Target, a polyketide cyclase/dehydrase from Herpetosiphon: MPIGQVAFVNHCDIAAPRELCFRYISDFTHDPEWWLPVTSSQRICGQGLGAIYEQVASVGVLHFSSLIEITAYHPEQSMAFTITSHGVMHCQVQYDFSDHGGITTFTMSSTISFLPMWIRLIAPIFKGLLIQQVTSHFAILKQQIEMLAAVEA

Starting binder, a 67-residue minibinder: DYDDLTEEEKAQYGFVAMQENYAEQQLAAEEDPNSAKAKKLKKFKKILKKLKKLVLKLFKLKRLLKQ

Modelled complex:
Amino acid sequence: MPIGQVAFVNHCDIAAPRELCFRYISDFTHDPEWWLPVTSSQRICGQGLGAIYEQVASVGVLHFSSLIEITAYHPEQSMAFTITSHGVMHCQVQYDFSDHGGITTFTMSSTISFLPMWIRLIAPIFKGLLIQQVTSHFAILKQQIEMLAAVEA
Amino acid sequence: DYDDLTEEEKAQYGFVAMQENYAEQQLAAEEDPNSAKAKKLKKFKKILKKLKKLVLKLFKLKRLLKQ
């Protein structure tokens, strides 16, 4: 693993059709509903491949913006995107969706490249917390989508 | 001083602050404050708090060296 880079994979089984999971997750304007630090997420141009979103995350009075760009887009199957937090990190993320007996397995594969030299040197200390953050947000995501599936059924 | 930081410096400080805040939330949710997980979280939180203070000092030093 290159210096200043961390990579990890997370999985979540969601009791909902793959179409619903993809529709909800691929629309990044929903991120504030399940990704708790994100307080706003707006599509600023494009649709599907090449679409760009701007997100703001908040900790107390601190606000941080990031840009998302969709770099691969295969409805109901997979998508890829980048997240750029200016001056801090560049992330490459892949989402994969597979159907197994009415249950969708959602997989998020993440590679984070930190930019500042001082963060790059200590990057490994953040890996465990980052994995835990995604895992905790996946629990909320699962609840949200399964609730939507029950309403639509 | 925080308000004197550039936007890039604020983003870097903010990343560390977000990790500290997350560690605090996880620690508060832990049922057993003496579990192995809770002890790791306390250690990480302490490291992140020190790093947050160090980062501010480094940004101030950078500014003084440019004068």

The site on the target is mostly hydrophobic. One side is helical, running from W118 and I122 through F126 and L129 to the polar Q132, Q133 and S136. The other is made of strand residues, including V59, L62, F64, V88, M89 and F114, with V61, H86, G87 and P116 in nearby loops. The binder lays its first helix across this surface, while its second helix reaches the target's W118 and I122. All the structures and binding outcomes here are computed from modeled complexes, and none is measured.

Each design changes one binder residue in the best design so far, which to begin with is the starting sequence. Once L51I is in the sequence, predicted affinity is about the same. In the binder's second helix, L51 lies against the target's W118 and I122. Isoleucine, equal in size but branched closer to the backbone, keeps only I122. Losing the tryptophan contact from this position seems to cost little, and the starting design stays in place.

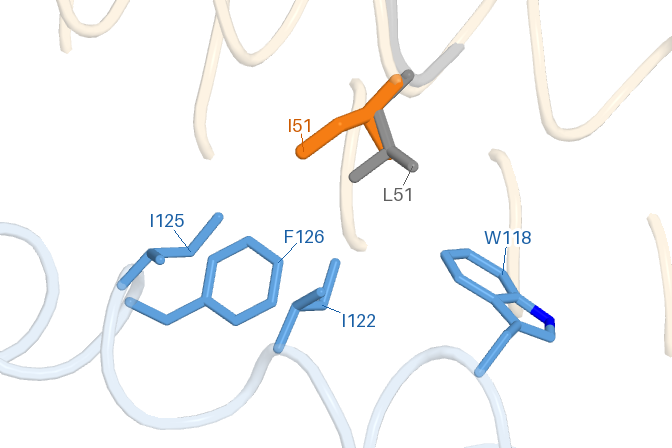
L51I beside target W118, I122, I125 and F126, with the old side chain in gray, the new one in orange and the target's residues in blue. Dashes in these pictures mark polar contacts in a single prediction; the text follows the consensus of the predictions, so the two can differ.

Here's the takeaway for F15I: predicted binding deteriorates. F15 projects from the first helix into a hydrophobic pocket formed by the target's V88, M89, F114 and F126. The shorter isoleucine reaches only F114 and F126. Its neighbors shift too: binder E7 meets target H86, and A11 and Q12 meet target V88, but E8 leaves target G87 and Q12 loses its hydrogen bond to that glycine's backbone. The ring probably both fills the pocket and sets how the helix sits, so F15 stays.

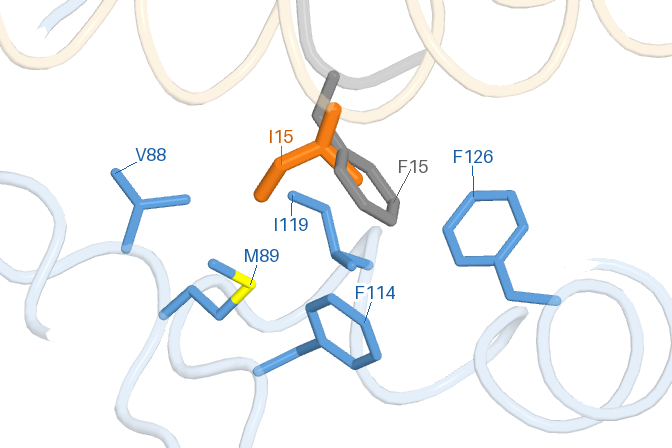
F15I with target V88, M89, F114, I119 and F126.

The predicted effect of L51V on binding is neutral. Like isoleucine, valine holds on to the target's I122 and lets go of W118. Farther away, binder Y22 loses a hydrogen bond to the backbone of target Q133. A smaller hydrophobic residue is apparently enough here, but it brings no advantage and is not carried forward.

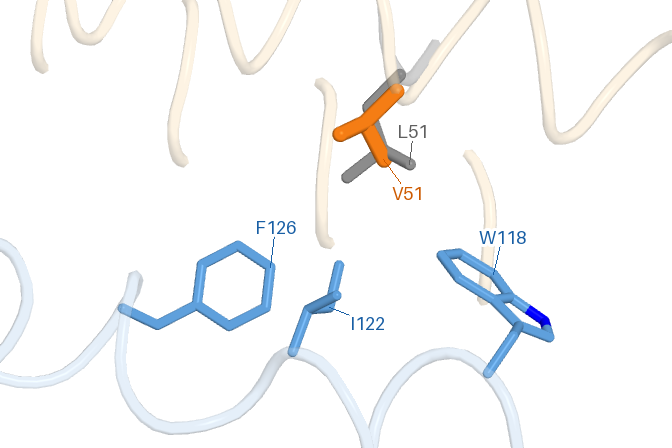
L51V with target W118, I122 and F126.

From what the model says, M18F likely has little effect on binding. M18, in the first helix, rests on the target's strand residues V59 and F64. Phenylalanine keeps both and extends to A57 and S58. There is evidently room for a ring, though the flexible methionine may already cover the useful hydrophobic surface. M18 remains.

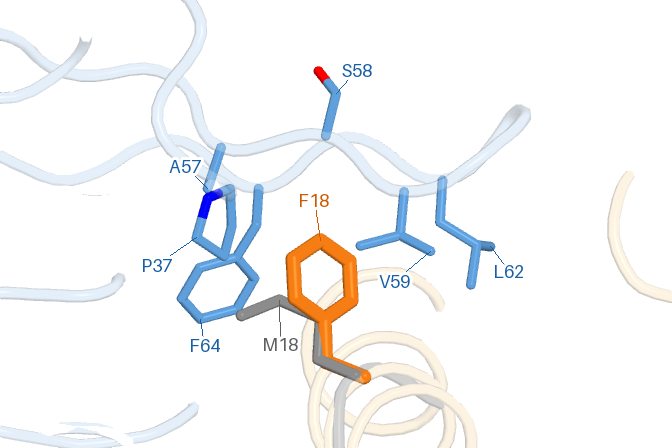
M18F with target P37, A57, S58, V59, L62 and F64.

With L51F in the sequence, affinity is expected to be essentially unchanged. The ring touches the target's W118 and I122, just as leucine does. Binder Q12 also gains packing against target W118 and I119, and binder V16 reaches I119. Smaller, equal-sized and larger hydrophobic side chains all fare alike at position 51, which suggests a forgiving spot. Leucine is kept.

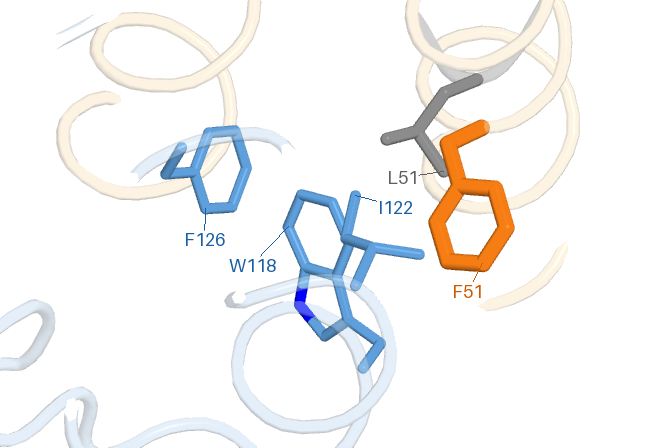
L51F with target W118, I122 and F126.

For Y2F, the takeaway is that predicted binding improves. Y2 sits in the binder's N-terminal loop and leans on the target's L62. Without the hydroxyl, the ring contacts both V61 and L62. In the first helix, contact with target V59 also passes from N21 to A17. The tyrosine makes no hydrogen bond to the target, so a plausible reading is that a fully nonpolar ring suits this aliphatic patch better. Y2F becomes the best design so far, and the following designs carry it.

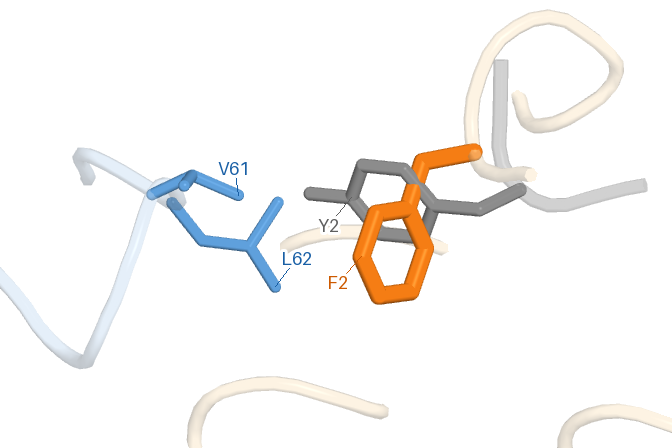
Y2F with target V61 and L62.

The effect of F59V on binding is predicted to be negative. The binder's F59, in the second helix, only grazes the target's W118. Valine makes no stable contact with the target, and binder L51 loses W118 as well. That loss is tolerated in L51I and L51V, so the contacts don't fully explain this result. The large ring may help support the binder's own helices, and it stays.

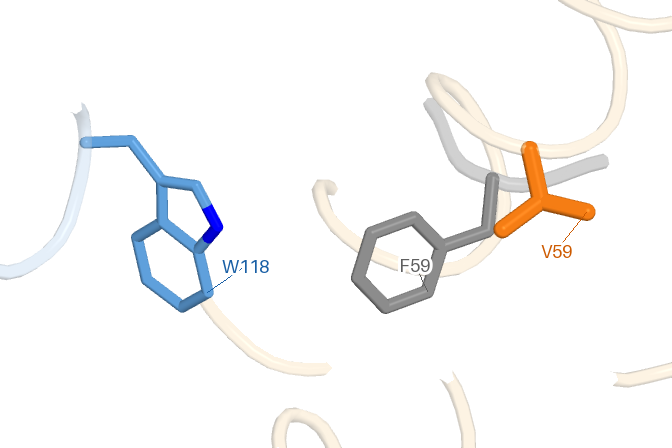
Binder substitution F59V with target W118.

According to the model, E8D likely leaves binding where it is. E8, early in the first helix, hydrogen bonds to the target's H86 in this comparison and lies against both H86 and G87. Aspartate is one carbon shorter but keeps the charge, the hydrogen bond and the G87 contact. Elsewhere, binder A23 gains target L129 while A17 loses target V59. Either acid seems able to serve this loop, and E8 is retained.

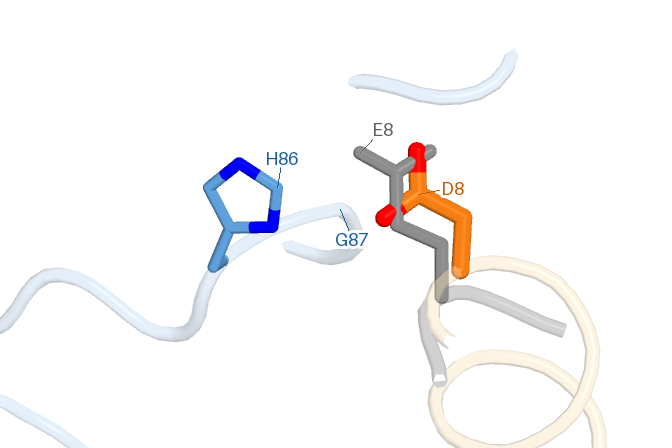
E8D with target H86 and G87.

Once V55Y is in place, predicted affinity is lower. V55, in the second helix, sits against the target's W118, and the much larger tyrosine still contacts only that residue. Binder F15 gains target I119 and F44 gains target L129, while A17 loses target V59. These scattered changes might mean that the extra bulk nudges the binder out of position, though they give no clear cause. Valine stays.

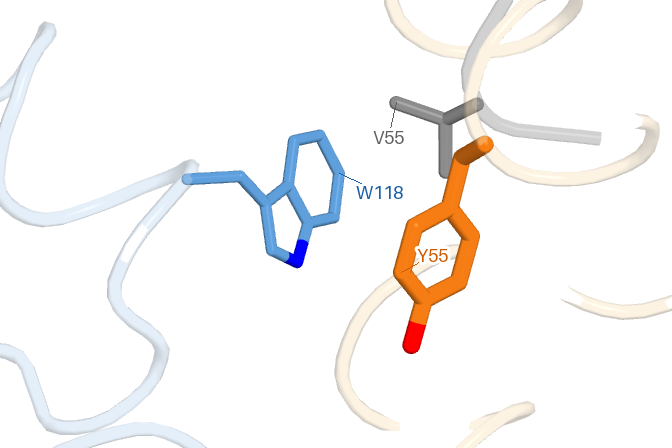
V55Y with target W118.

Here's how A11V comes out: modeled binding deteriorates. A11 is in the first helix, with its methyl group against the target's F64. Valine adds S85, H86 and V88, and neighboring binder residues pick up contacts too. However, binder E8 loses its hydrogen bond to target H86 and its contact with G87, and Q12 loses its hydrogen bond to the G87 backbone. The branched side chain probably crowds a close approach between helix and loop, trading well-placed polar interactions for extra touching surface. Alanine is kept.

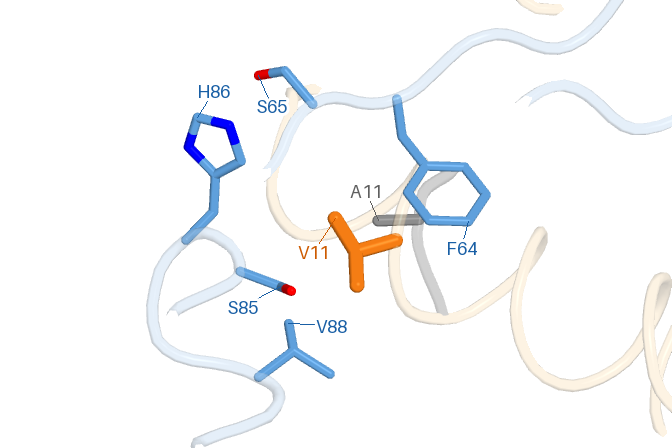
A11V with target F64, S65, S85, H86 and V88.

The predicted effect of Q12I on binding is strongly negative. From the first helix, Q12 hydrogen bonds to both the backbone of the target's G87 and to W118, while lying against P116 and I119. Isoleucine touches P116 and W118, but its side chain cannot form either hydrogen bond. Binder V16 also loses W118. Glutamine's amide can both donate and accept, and the size of the drop suggests that this polar bridge matters even in such hydrophobic surroundings. Q12 stays.

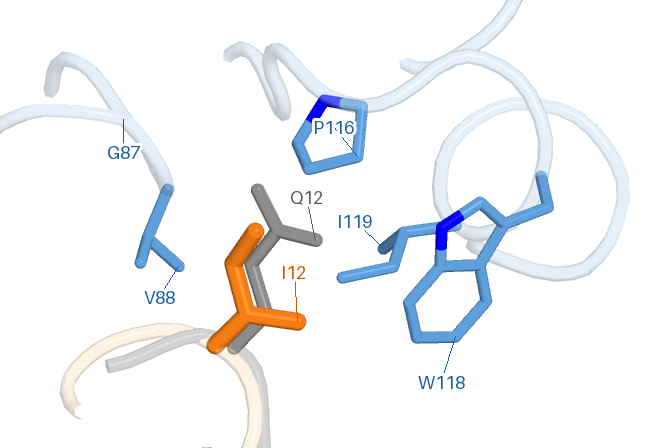
Q12I with target G87, V88, P116, W118 and I119.

Going by the model, Y22F likely enhances binding. Y22 lies farther along the first helix, against the target's L129, Q132 and Q133, and hydrogen bonds to S136 and the backbone of Q132. Phenylalanine gives up those bonds yet makes contact with L129, Q132, Q133 and S136. A hydroxyl has to shed water to bind, and here its hydrogen bonds may not repay that cost. The best design so far is now Y2F/Y22F, which becomes the basis for comparison.

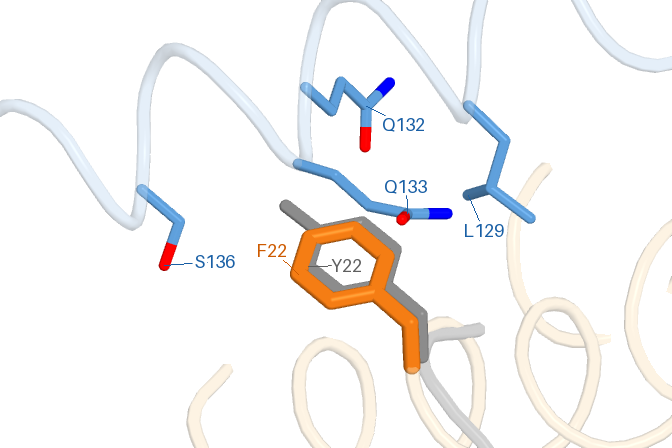
Y22F with target L129, Q132, Q133 and S136.

Once F44L is added, affinity is predicted to stay about level. F44, in the second helix, just brushes the target's I125, whereas leucine settles against L129. Exchanging one hydrophobic contact for another at the edge of the interface seems to matter little, and the substitution is not adopted.

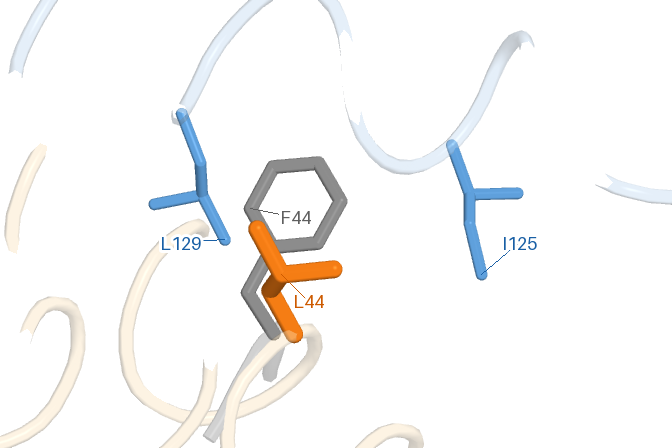
F44L with target I125 and L129.

The takeaway for E8M is that predicted binding holds steady. In the model of Y2F/Y22F, binder E8 contacts only the target's G87, with no hydrogen bond to H86. Methionine lies along both H86 and G87. Since an uncharged side chain does about as well as the acid, the negative charge at position 8 appears dispensable. With nothing gained, E8 remains.

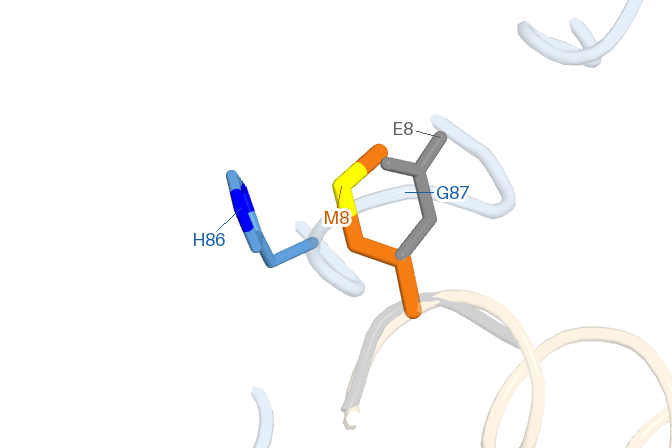
E8M with target H86 and G87.

In the model, the effect of G14T on binding is neutral. G14, in the first helix, is only loosely in touch with the target's V59, L62 and F64. Threonine makes firmer contact with L62 and F64, and binder F15 and N21 gain target F64 and V59, respectively. In exchange, binder F2 loses V61, A11 loses F64 and A17 loses V59. Filling the gap seems mainly to redistribute the packing, so glycine stays.

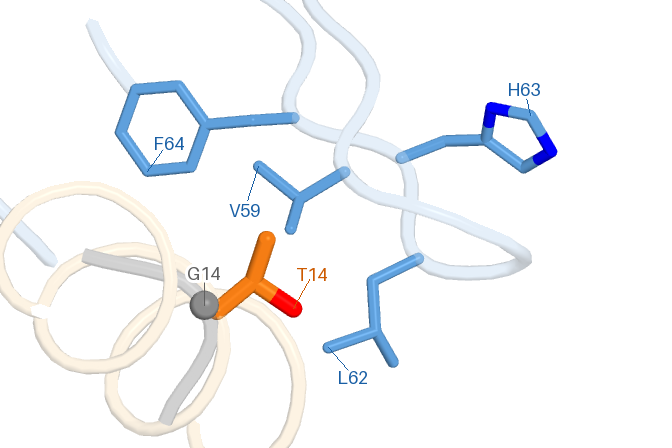
G14T with target V59, L62, H63 and F64.

From what the model says, Q12W likely diminishes binding, and by a lot. Tryptophan keeps a hydrogen bond to the backbone of the target's G87 and spreads over V88, F114, P116 and I119. But the hydrogen bond to target W118 is gone, and binder V16 and L51 both lose that residue, with L51 meeting target F126 instead. Binder A11 also leaves target F64. Q12I and Q12W both break the W118 hydrogen bond and pull V16 away, which suggests that glutamine's value lies in holding W118 and G87 together. It is kept.

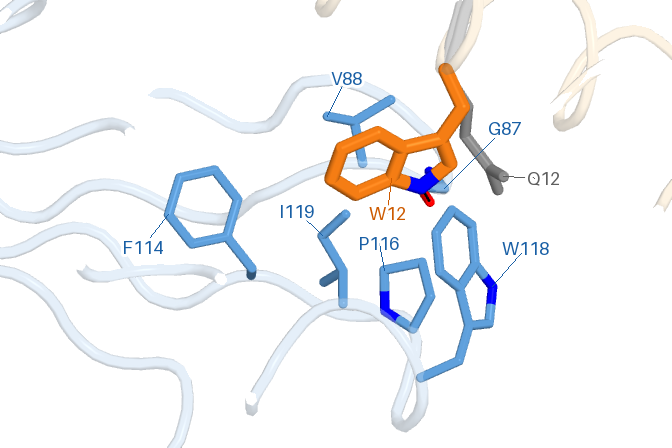
Q12W with target G87, V88, F114, P116, W118 and I119.

With F22H in the sequence, expected affinity is lower. Histidine keeps the target's L129 and Q133 and adds a hydrogen bond to the Q133 backbone, but it loses the contacts F22 has with Q132 and S136. Both tyrosine and histidine form hydrogen bonds here, and both fare worse than phenylalanine. This stretch of target helix therefore seems to favor a broad nonpolar ring despite its polar residues. F22 stays.

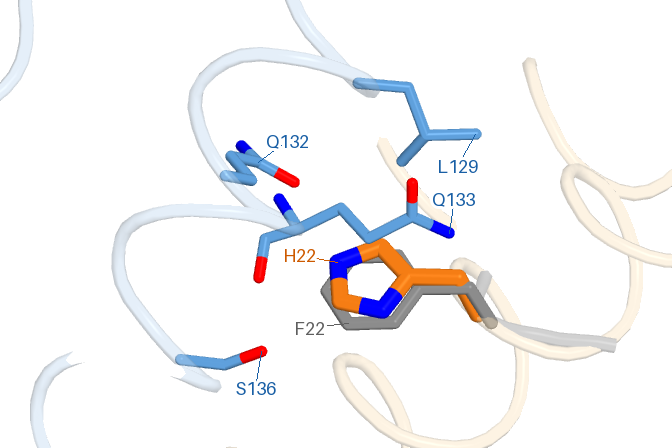
F22H with target L129, Q132, Q133 and S136.

Here's the takeaway for F15I on the Y2F/Y22F background: predicted binding deteriorates sharply. Isoleucine keeps the target's V88, M89 and F126 and gains F64, but loses F114. Binder E7, K10 and A11 gain target H86, L62 and V88, respectively. As on the starting background, binder E8 leaves target G87 and Q12 loses its hydrogen bond there. The pocket contacts differ between the two F15I designs while this disruption recurs, supporting the idea that the ring helps position the helix. F15 is retained.

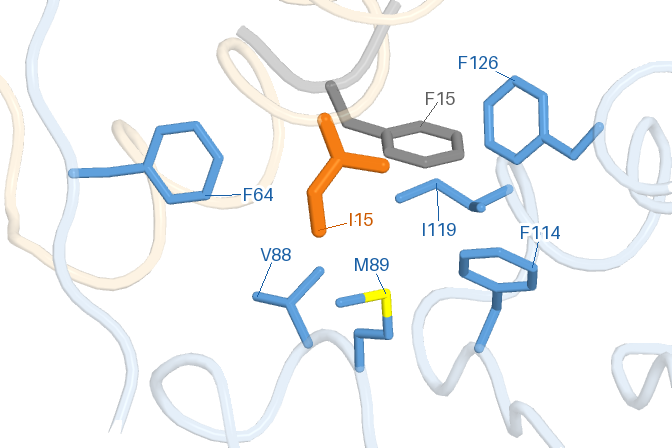
F15I on the Y2F/Y22F background, with target F64, V88, M89, F114, I119 and F126.

The best design overall is Y2F/Y22F, which is predicted to bind better than the starting design and has a confidently modeled interface. Its sequence is: DFDDLTEEEKAQYGFVAMQENFAEQQLAAEEDPNSAKAKKLKKFKKILKKLKKLVLKLFKLKRLLKQ

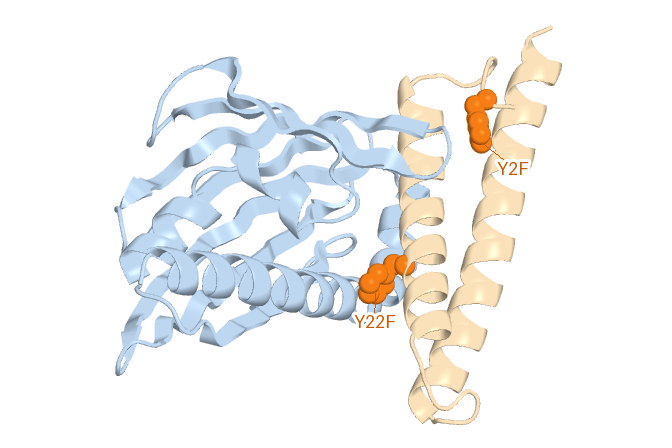
The whole final complex, with the target in pale blue, the binder in pale orange and the side chains changed by Y2F/Y22F as orange spheres.

For this target, the predictions favor an interface built around the binder's first helix. Position 12 wants glutamine to bridge the target's G87 backbone and W118, and position 15 wants phenylalanine in the pocket of V88, M89, F114 and F126. Position 11 does better with a small alanine against target F64. On the flanks, phenylalanine is preferred to tyrosine, both at position 2 beside target V61 and L62 and at position 22 along target L129 to S136. In the second helix, the models favor a compact valine at 55 and a large phenylalanine at 59, both near target W118.

Binder positions 8, 14, 18, 44 and 51 tolerate the substitutions tried, with no predicted gain. The things to avoid are hydrophobic replacements for Q12, shrinking F15 or F59, adding bulk at 11 or 55, and polar rings at 22. Extra contacts alone are a poor guide here, especially when they come at the expense of the hydrogen bonds made by Q12.